Antibody Fv variants against a Neorickettsia BolA family protein

The starting design was an antibody Fv that sat across a helical face and a neighboring strand of a BolA family protein from Neorickettsia, mostly by way of its heavy chain. All structures and binding effects described here were computed, not measured.

Target sequence: MPVEEKEITRLLLDAFPDVDPETDMHLVDTVGDKDHYLLKIRSTSFAGKSAVERHRLVVSALGEILKGRLHSISIETKVKS

Starting design: VH: QVQLQESGPGLVKPSETLSLTCTVSGFSISTDSWHWVRQAPGKGLEWLGVIIYTGDADYNTPFTSRLTISVDTSKNQFSLKLSSVTAADTAVYYCARDIGFYFDHWGQGTLVTVSS VL: EIVLTQSPDFQSVTPKEKVTITCRASQSVGKNLHWYQQKPDQSPKLLIKHVSTLASGIPSRFSGSGSGTDFTLTINSLEAEDAATYYCQQSYGAQDTFGQGTKLEIK

Predicted starting complex, target first:
């Protein structure tokens, strides 16, 4: 099912309030169908966490939309200092 | 439906490498995190490690020198190799999916016996 | 490492009675505490997620409570099918861990 970029962004900002959506994240609808995304995100919440731990945090923040609405999202995380 | 199925040899000789594959169907391996958990006969659950689609993995500390988890996104599979096995590694091995910090889907488990 | 200690290790119980199982964490895990049921010769099954949220299809006689380091699984009116081993699991730390298990048998 289609998921709008605004909905994805809202969930991420709720979970990671330090993220500036213009400088700390990049969300791309890779094929234009609102069902396949690439996300790059950095947050202070990722400090001291492995790549796996950061991935799990982002997946948890998206939770409900990943359980049946969004087909795929590729996630890249970085620590924000 | 997400389904996970473990496969691999049921008997492994001491000092050799235990090798298992989990085949994921009904869902892409690229989104969630993917775990291995084992259970020795009559014992509790022991978490082994986790991998994500990039190949990044975290391991339970006692296993860091012997355990490798890998992923093949083109086959929708992830795998476990445990080197230098002993009888203490005899267990049922489960693969599991984690979507919200809990394991909502488990494979059926496969018994691996380490014996001469 | 975050150690989870369950109590009791084993309990023999009468049908329709209330059963309480506890899980104590060696440090705070917040609400990152989950419960699984494992019947003989079966895979574990998610019972409760995030302390108190029942997984889909789980009967309302199961409930969970607690926070931080002290957590409780309650079965309010035990049924024969509830004979199983129960595990708590934490996912707060870098490594997931399980409690040692609590085995429930029917008298």
């Amino acid at each position: 099912m289609p998921v709008e970029e605004k909905e994805i962004t809202r969930l991420l900002l709720d979970a990671f309030p330090d993220v500036d959506p213009e400088t700390d994240m990049h969300l791309v609808d890779t094929v234009g169908d609102k069902d396949h995304y690439l996300l790059k995100i950095r947050s202070t919440s990722f400090a001291g966490k492995s790549a796996v731990e950061r991935h799990r945090l982002v997946v948890s923040a998206l939770g409900e939309i990943l359980k049946g609405r969004l087909h795929s999202i590729s996630i890249e995380t970085k620590v924000k200092s | 439906q997400v389904q996970l199925q473990e496969s691999g040899p049921g008997l492994v000789k001491p000092s050799e490498t235990l090798s298992l594959t989990c085949t994921v169907s009904g869902f892409s391996i690229s989104t969630d995190s993917w775990h291995w958990v084992r259970q020795a006969p009559g014992k509790g659950l022991e978490w082994l490690g986790v991998i994500i689609y990039t190949g990044d993995a975290d391991y339970n500390t006692p296993f860091t020198s012997r355990l490798t988890i890998s992923v093949d996104t083109s086959k929708n599979q992830f795998s476990l190799k445990l080197s230098s096995v002993t009888a203490a590694d005899t267990a049922v091995y489960y693969c599991a999916r984690d979507i919200g910090f809990y394991f909502d889907h488990w494979g059926q488990g496969t018994l691996v016996t380490v014996s001469s | 490492e975050i150690v989870l200690t369950q109590s009791p290790d084993f309990q023999s119980v009468t049908p329709k009675e209330k059963v309480t199982i506890t899980c104590r964490a060696s440090q705070s895990v917040g609400k990152n505490l989950h419960w699984y049921q494992q019947k003989p010769d079966q895979s574990p099954k998610l019972l409760i997620k995030h302390v108190s949220t029942l997984a889909s299809g789980i009967p309302s006689r199961f409930s969970g409570s607690g926070s931080g380091t002290d957590f409780t699984l309650t079965i309010n009116s035990l049924e024969a099918e509830d004979a199983a081993t129960y595990y708590c699991q934490q996912s707060y730390g870098a490594q997931d861990t399980f409690g040692q298990g609590t085995k429930l048998e029917i008298k």

Binder residues are marked HC (heavy chain) or LC (light chain) and numbered sequentially along each chain; unmarked residues belong to the target. Arg56 formed salt bridges with HC Asp98 and LC Asp96, while Val52 lay against HC Val50 and HC Ile52. HC Tyr53 hydrogen-bonded to the strand backbone at Ile75, and HC Ile99 rested on Leu66 and Lys67. Each mutant was built on the current lead, initially this design, and compared with it.

The first swap, HC Phe101Leu, replaced a CDR-H3 ring that lay across Arg56, Leu57 and Ser60. Its predicted effect on binding was favorable, and the mutant became the current lead. Leucine kept Arg56 and Ser60 but gave up Leu57, and HC Ser33 came into contact with Arg56. The smaller side chain may have let the loops settle around the arginine.

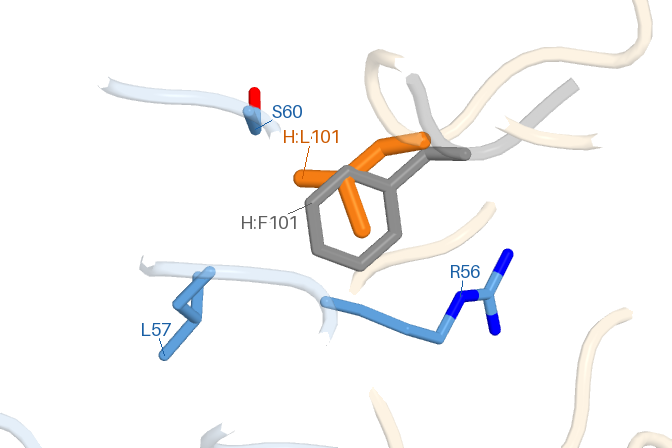
HC Phe101Leu, with the old side chain in gray, the new one in orange, and target Arg56, Leu57 and Ser60 in blue. Only one of the repeated predictions is pictured each time, with dashes for its possible hydrogen bonds; the text follows the consensus of the predictions, so the two can differ.

HC Ser30Ile changed a CDR-H1 serine that only grazed Ile73. Grafting it onto the current lead improved the modeled grip, and it was carried forward. Isoleucine rested against Ser74, and the adjacent HC Thr31 gained a hydrogen bond to the Ile73 backbone. The larger, branched side chain probably helped seat the loop along the strand.

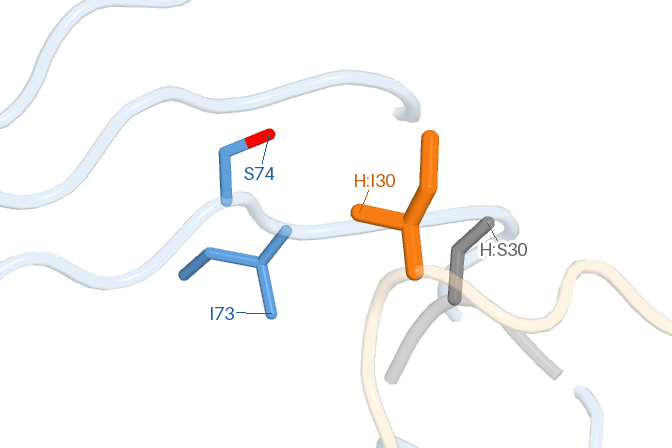
HC Ser30Ile beside target Ile73 and Ser74.

HC Ile52Gln replaced the CDR-H2 isoleucine that lay against Val52 and His55. With glutamine in place, predicted binding was far weaker than for the current lead, so isoleucine stayed. No reliable bound arrangement emerged. A flexible polar amide was presumably a poor cover for the nonpolar Val52.

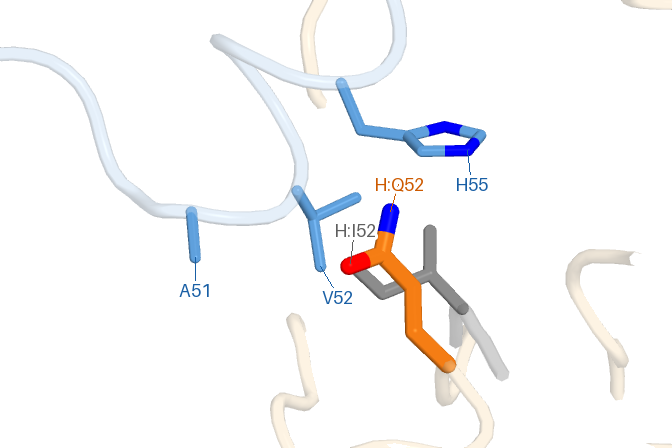
HC Ile52Gln with target Ala51, Val52 and His55.

HC Thr31Phe altered a residue that touched Leu66 and Ile73, hydrogen-bonded to the Ile73 backbone, and bonded to His55 through its own backbone. The computed effect was unfavorable, and the swap was dropped. Phenylalanine kept the His55 bond and spread over Leu66, Leu70, Ser72 and Ile73, but the bond to Ile73 was gone. Broader packing apparently did not repay the loss of the hydroxyl.

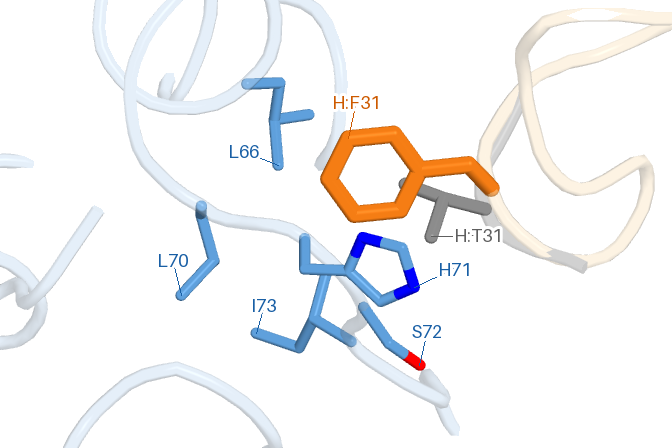
HC Thr31Phe with target Leu66, Leu70, His71, Ser72 and Ile73.

LC Gly93Tyr added a ring at a CDR-L3 position that had only brushed Glu53. It loosened the predicted grip, and glycine was retained. Tyrosine found no lasting contact with the target. The contacts did not explain the decline, although the loop may have needed the backbone freedom of glycine.

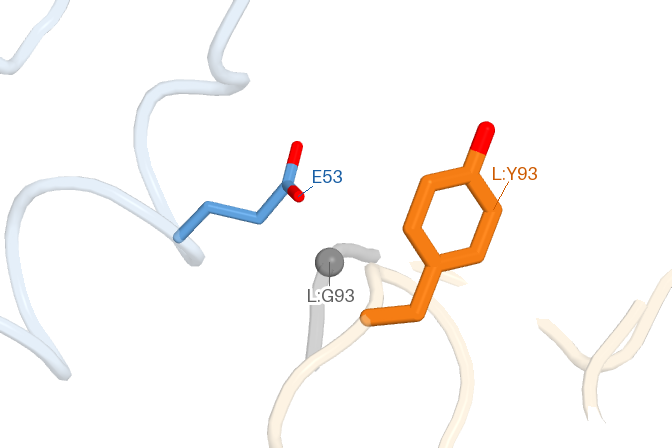
LC Gly93Tyr near target Glu53.

LC Asp96Tyr replaced the CDR-L3 carboxylate paired with Arg56. With this swap, binding was expected to be much weaker, and the current lead stood. The complex could not be modeled with confidence. Tyrosine cannot form the salt bridge, and its bulk may also have crowded the arginine.

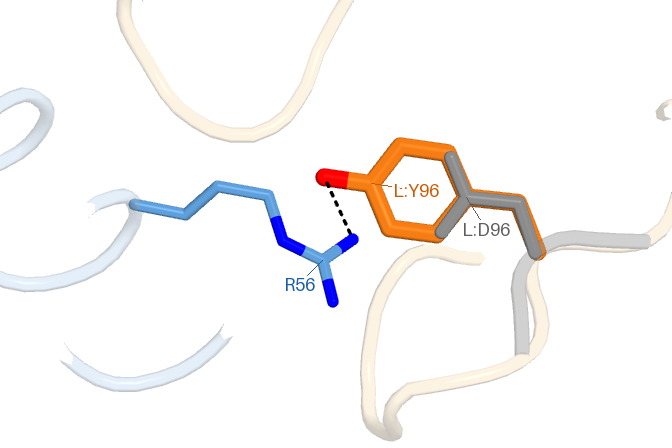
LC Asp96Tyr with target Arg56.

HC Val50Tyr enlarged a CDR-H2 side chain in contact with Val52. The prediction was strongly unfavorable, and valine stayed. The mutant had no dependable placement on the target, plausibly because the ring did not fit a space suited to valine.

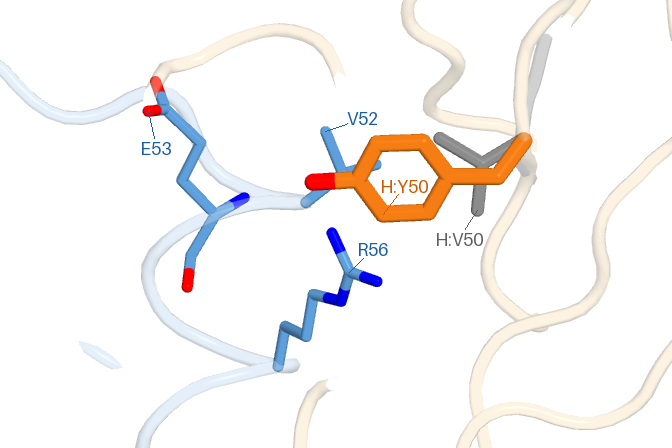
HC Val50Tyr with target Val52, Glu53 and Arg56.

HC Asp56Leu exchanged a CDR-H2 aspartate resting on Ala51 for a nonpolar residue of similar shape. Adding it loosened the modeled grip, so it was not kept. Leucine only skimmed Ala51 and Val52, which suggested that it gave up a well-solvated group without gaining useful packing.

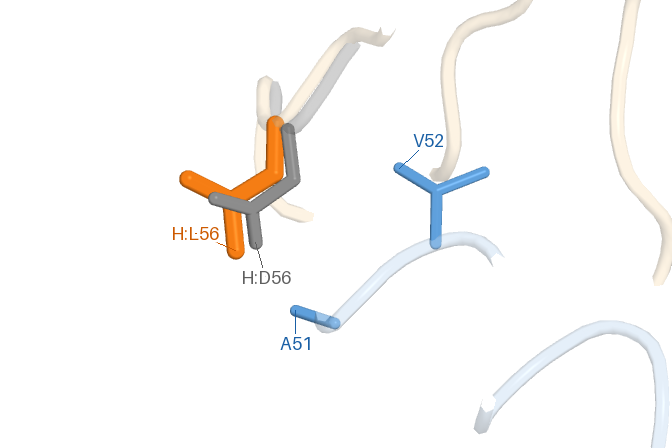
HC Asp56Leu beside target Ala51 and Val52.

LC Ala94Arg changed a CDR-L3 alanine that touched Glu53 and hydrogen-bonded to it through its own backbone. With arginine in place, predicted binding was about the same, and the current lead was retained. Arginine traded that bond for a salt bridge to Glu53, lay against Ser50 and Glu53, and bonded to the Gly48 backbone. The cost of ordering and desolvating a long charged side chain may have offset these gains.

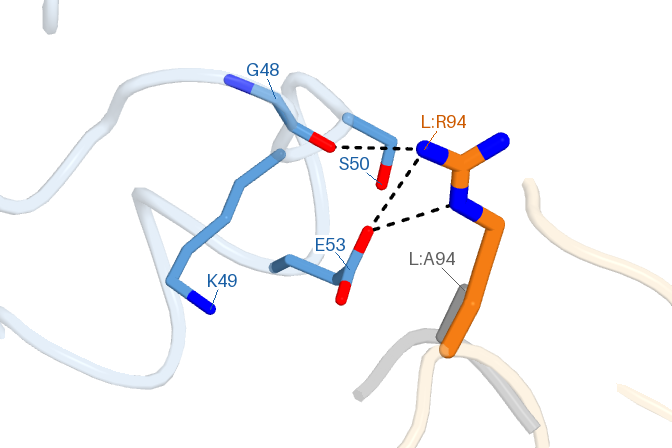
LC Ala94Arg with target Gly48, Lys49, Ser50 and Glu53.

LC Ala94His replaced the same alanine next to Glu53. Its computed effect was neutral, and alanine again stayed. Histidine touched Glu53 and hydrogen-bonded to it through the side chain instead of the backbone, apparently an even exchange.

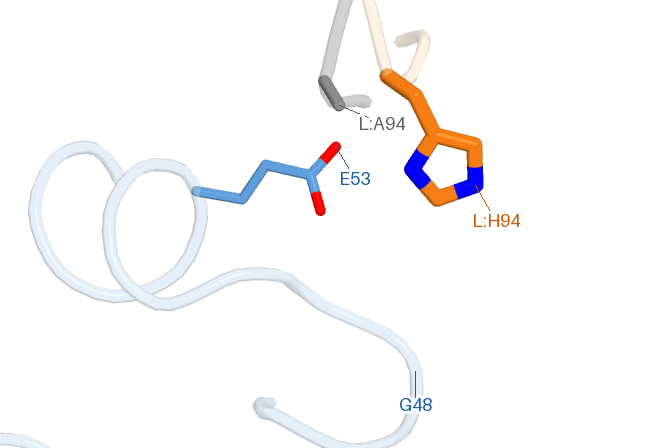
LC Ala94His with target Gly48 and Glu53.

HC Val50Leu added a single carbon to the side chain facing Val52. Grafting it onto the current lead greatly loosened the predicted grip, and it was discarded. Leucine kept Val52 and reached Arg56, but LC Ala94 lost both its packing and its hydrogen bond with Glu53. Together with the tyrosine result, this suggested that extra bulk here displaced the target helix from the light chain.

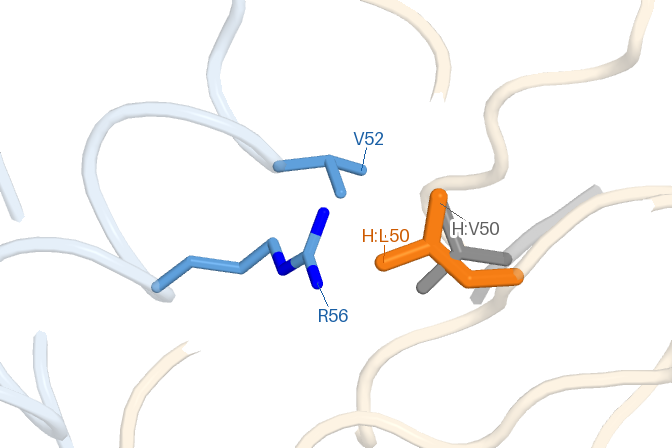
HC Val50Leu with target Val52 and Arg56.

LC His50Ser and LC Ser91Asn were made together, at a CDR-L2 histidine that grazed Ser60 and a CDR-L3 serine that grazed Arg56. With both in place, modeled binding was weaker, and neither was kept. The new serine had no stable target contact, and the asparagine remained at the margin of Arg56. These small changes did not account for the outcome, and the effects of the swaps could not be separated.

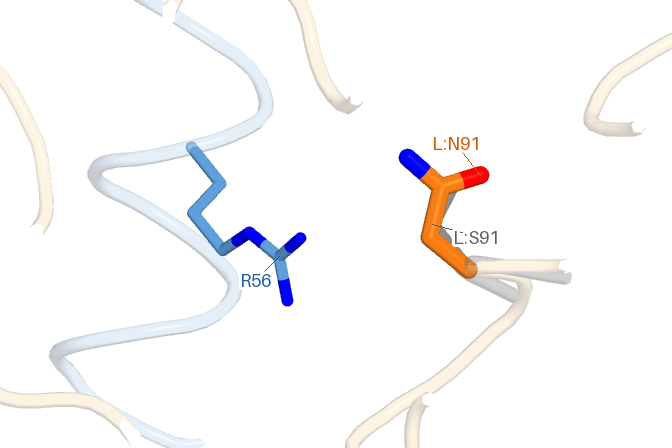
LC Ser91Asn near target Arg56.

HC His35Tyr changed a CDR-H1 histidine that made only glancing contact with Arg56. The predicted effect was highly unfavorable, and histidine was retained. No trustworthy bound structure was obtained. This position typically lies near the junction of the variable domains, so a larger ring may have distorted the site that received Arg56.

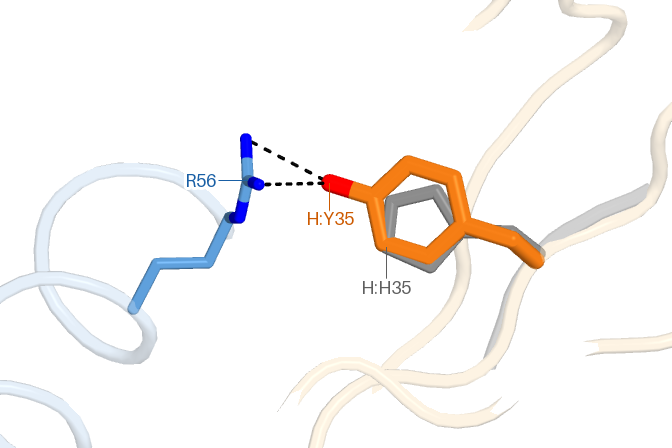
HC His35Tyr with target Arg56.

HC Asp32Ala and HC Phe103Leu were combined in one mutant. The CDR-H1 aspartate had lightly touched His55 and Val59, and the CDR-H3 phenylalanine had brushed Arg56. The pair improved the computed grip, and this mutant became the current lead. Alanine only grazed His55 and leucine had no persistent target contact, but HC Ile99 now reached Val59. The benefit was probably indirect, through repositioning of the loops, and could not be assigned to either swap.

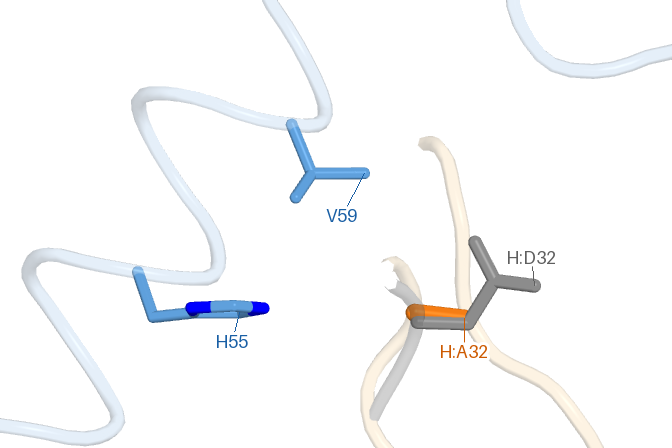
HC Asp32Ala with target His55 and Val59.

HC Leu101Met replaced the leucine lying against Arg56 and Ser60. With methionine in place, predicted binding was essentially unchanged, so leucine stayed. Methionine kept Arg56 and touched Leu57 instead of Ser60, seemingly an equivalent way to cover the helix.

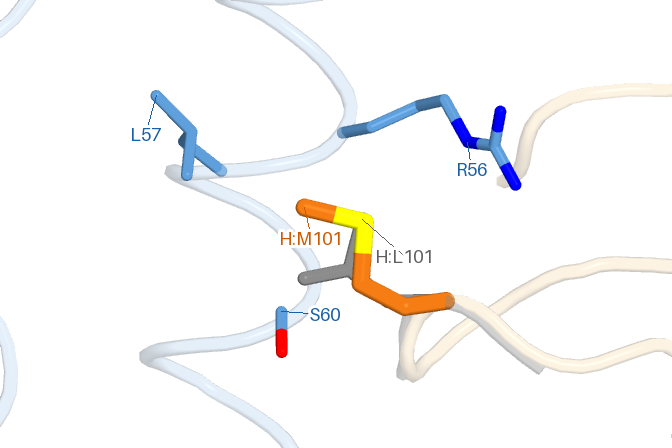
HC Leu101Met with target Arg56, Leu57 and Ser60.

The best design of the series carried HC Ser30Ile, HC Asp32Ala, HC Phe101Leu and HC Phe103Leu, and was predicted to bind far better than the start. Its confidently modeled interface preserved the salt bridges to Arg56 and included one between LC Lys49 and Glu64. Like charges remained close between HC Asp58 and Glu53 and between LC Lys49 and Lys67.

Final design: VH: QVQLQESGPGLVKPSETLSLTCTVSGFSIITASWHWVRQAPGKGLEWLGVIIYTGDADYNTPFTSRLTISVDTSKNQFSLKLSSVTAADTAVYYCARDIGLYLDHWGQGTLVTVSS VL: EIVLTQSPDFQSVTPKEKVTITCRASQSVGKNLHWYQQKPDQSPKLLIKHVSTLASGIPSRFSGSGSGTDFTLTINSLEAEDAATYYCQQSYGAQDTFGQGTKLEIK

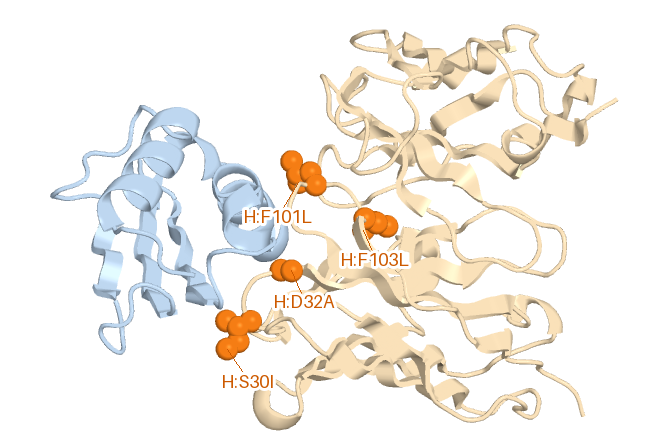
The whole final complex, with the target in pale blue, the binder in pale orange, and side chains that differ from the start as orange spheres.

Overall, the predictions favored a binder organized around Arg56 and Val52. Arg56 was held by carboxylates at LC 96 and HC 98, although only the former was varied, and was flanked by leucine or methionine at HC 101 in preference to phenylalanine. Val52 was best matched by compact, branched nonpolar residues, valine at HC 50 and isoleucine at HC 52. Along the strand, the models preferred isoleucine at HC 30 and a hydrogen-bonding threonine at HC 31. Smaller residues at HC 32 and HC 103 were favored as a pair, while LC 94 tolerated arginine or histidine without benefit.

The predictions argued most strongly against added bulk at HC 35 or HC 50, a polar amide at HC 52, and an aromatic ring in place of the LC 96 carboxylate. They also favored keeping glycine at LC 93 and aspartate at HC 56. On this target, close fit and intact polar pairings appeared to matter more than reaching additional residues.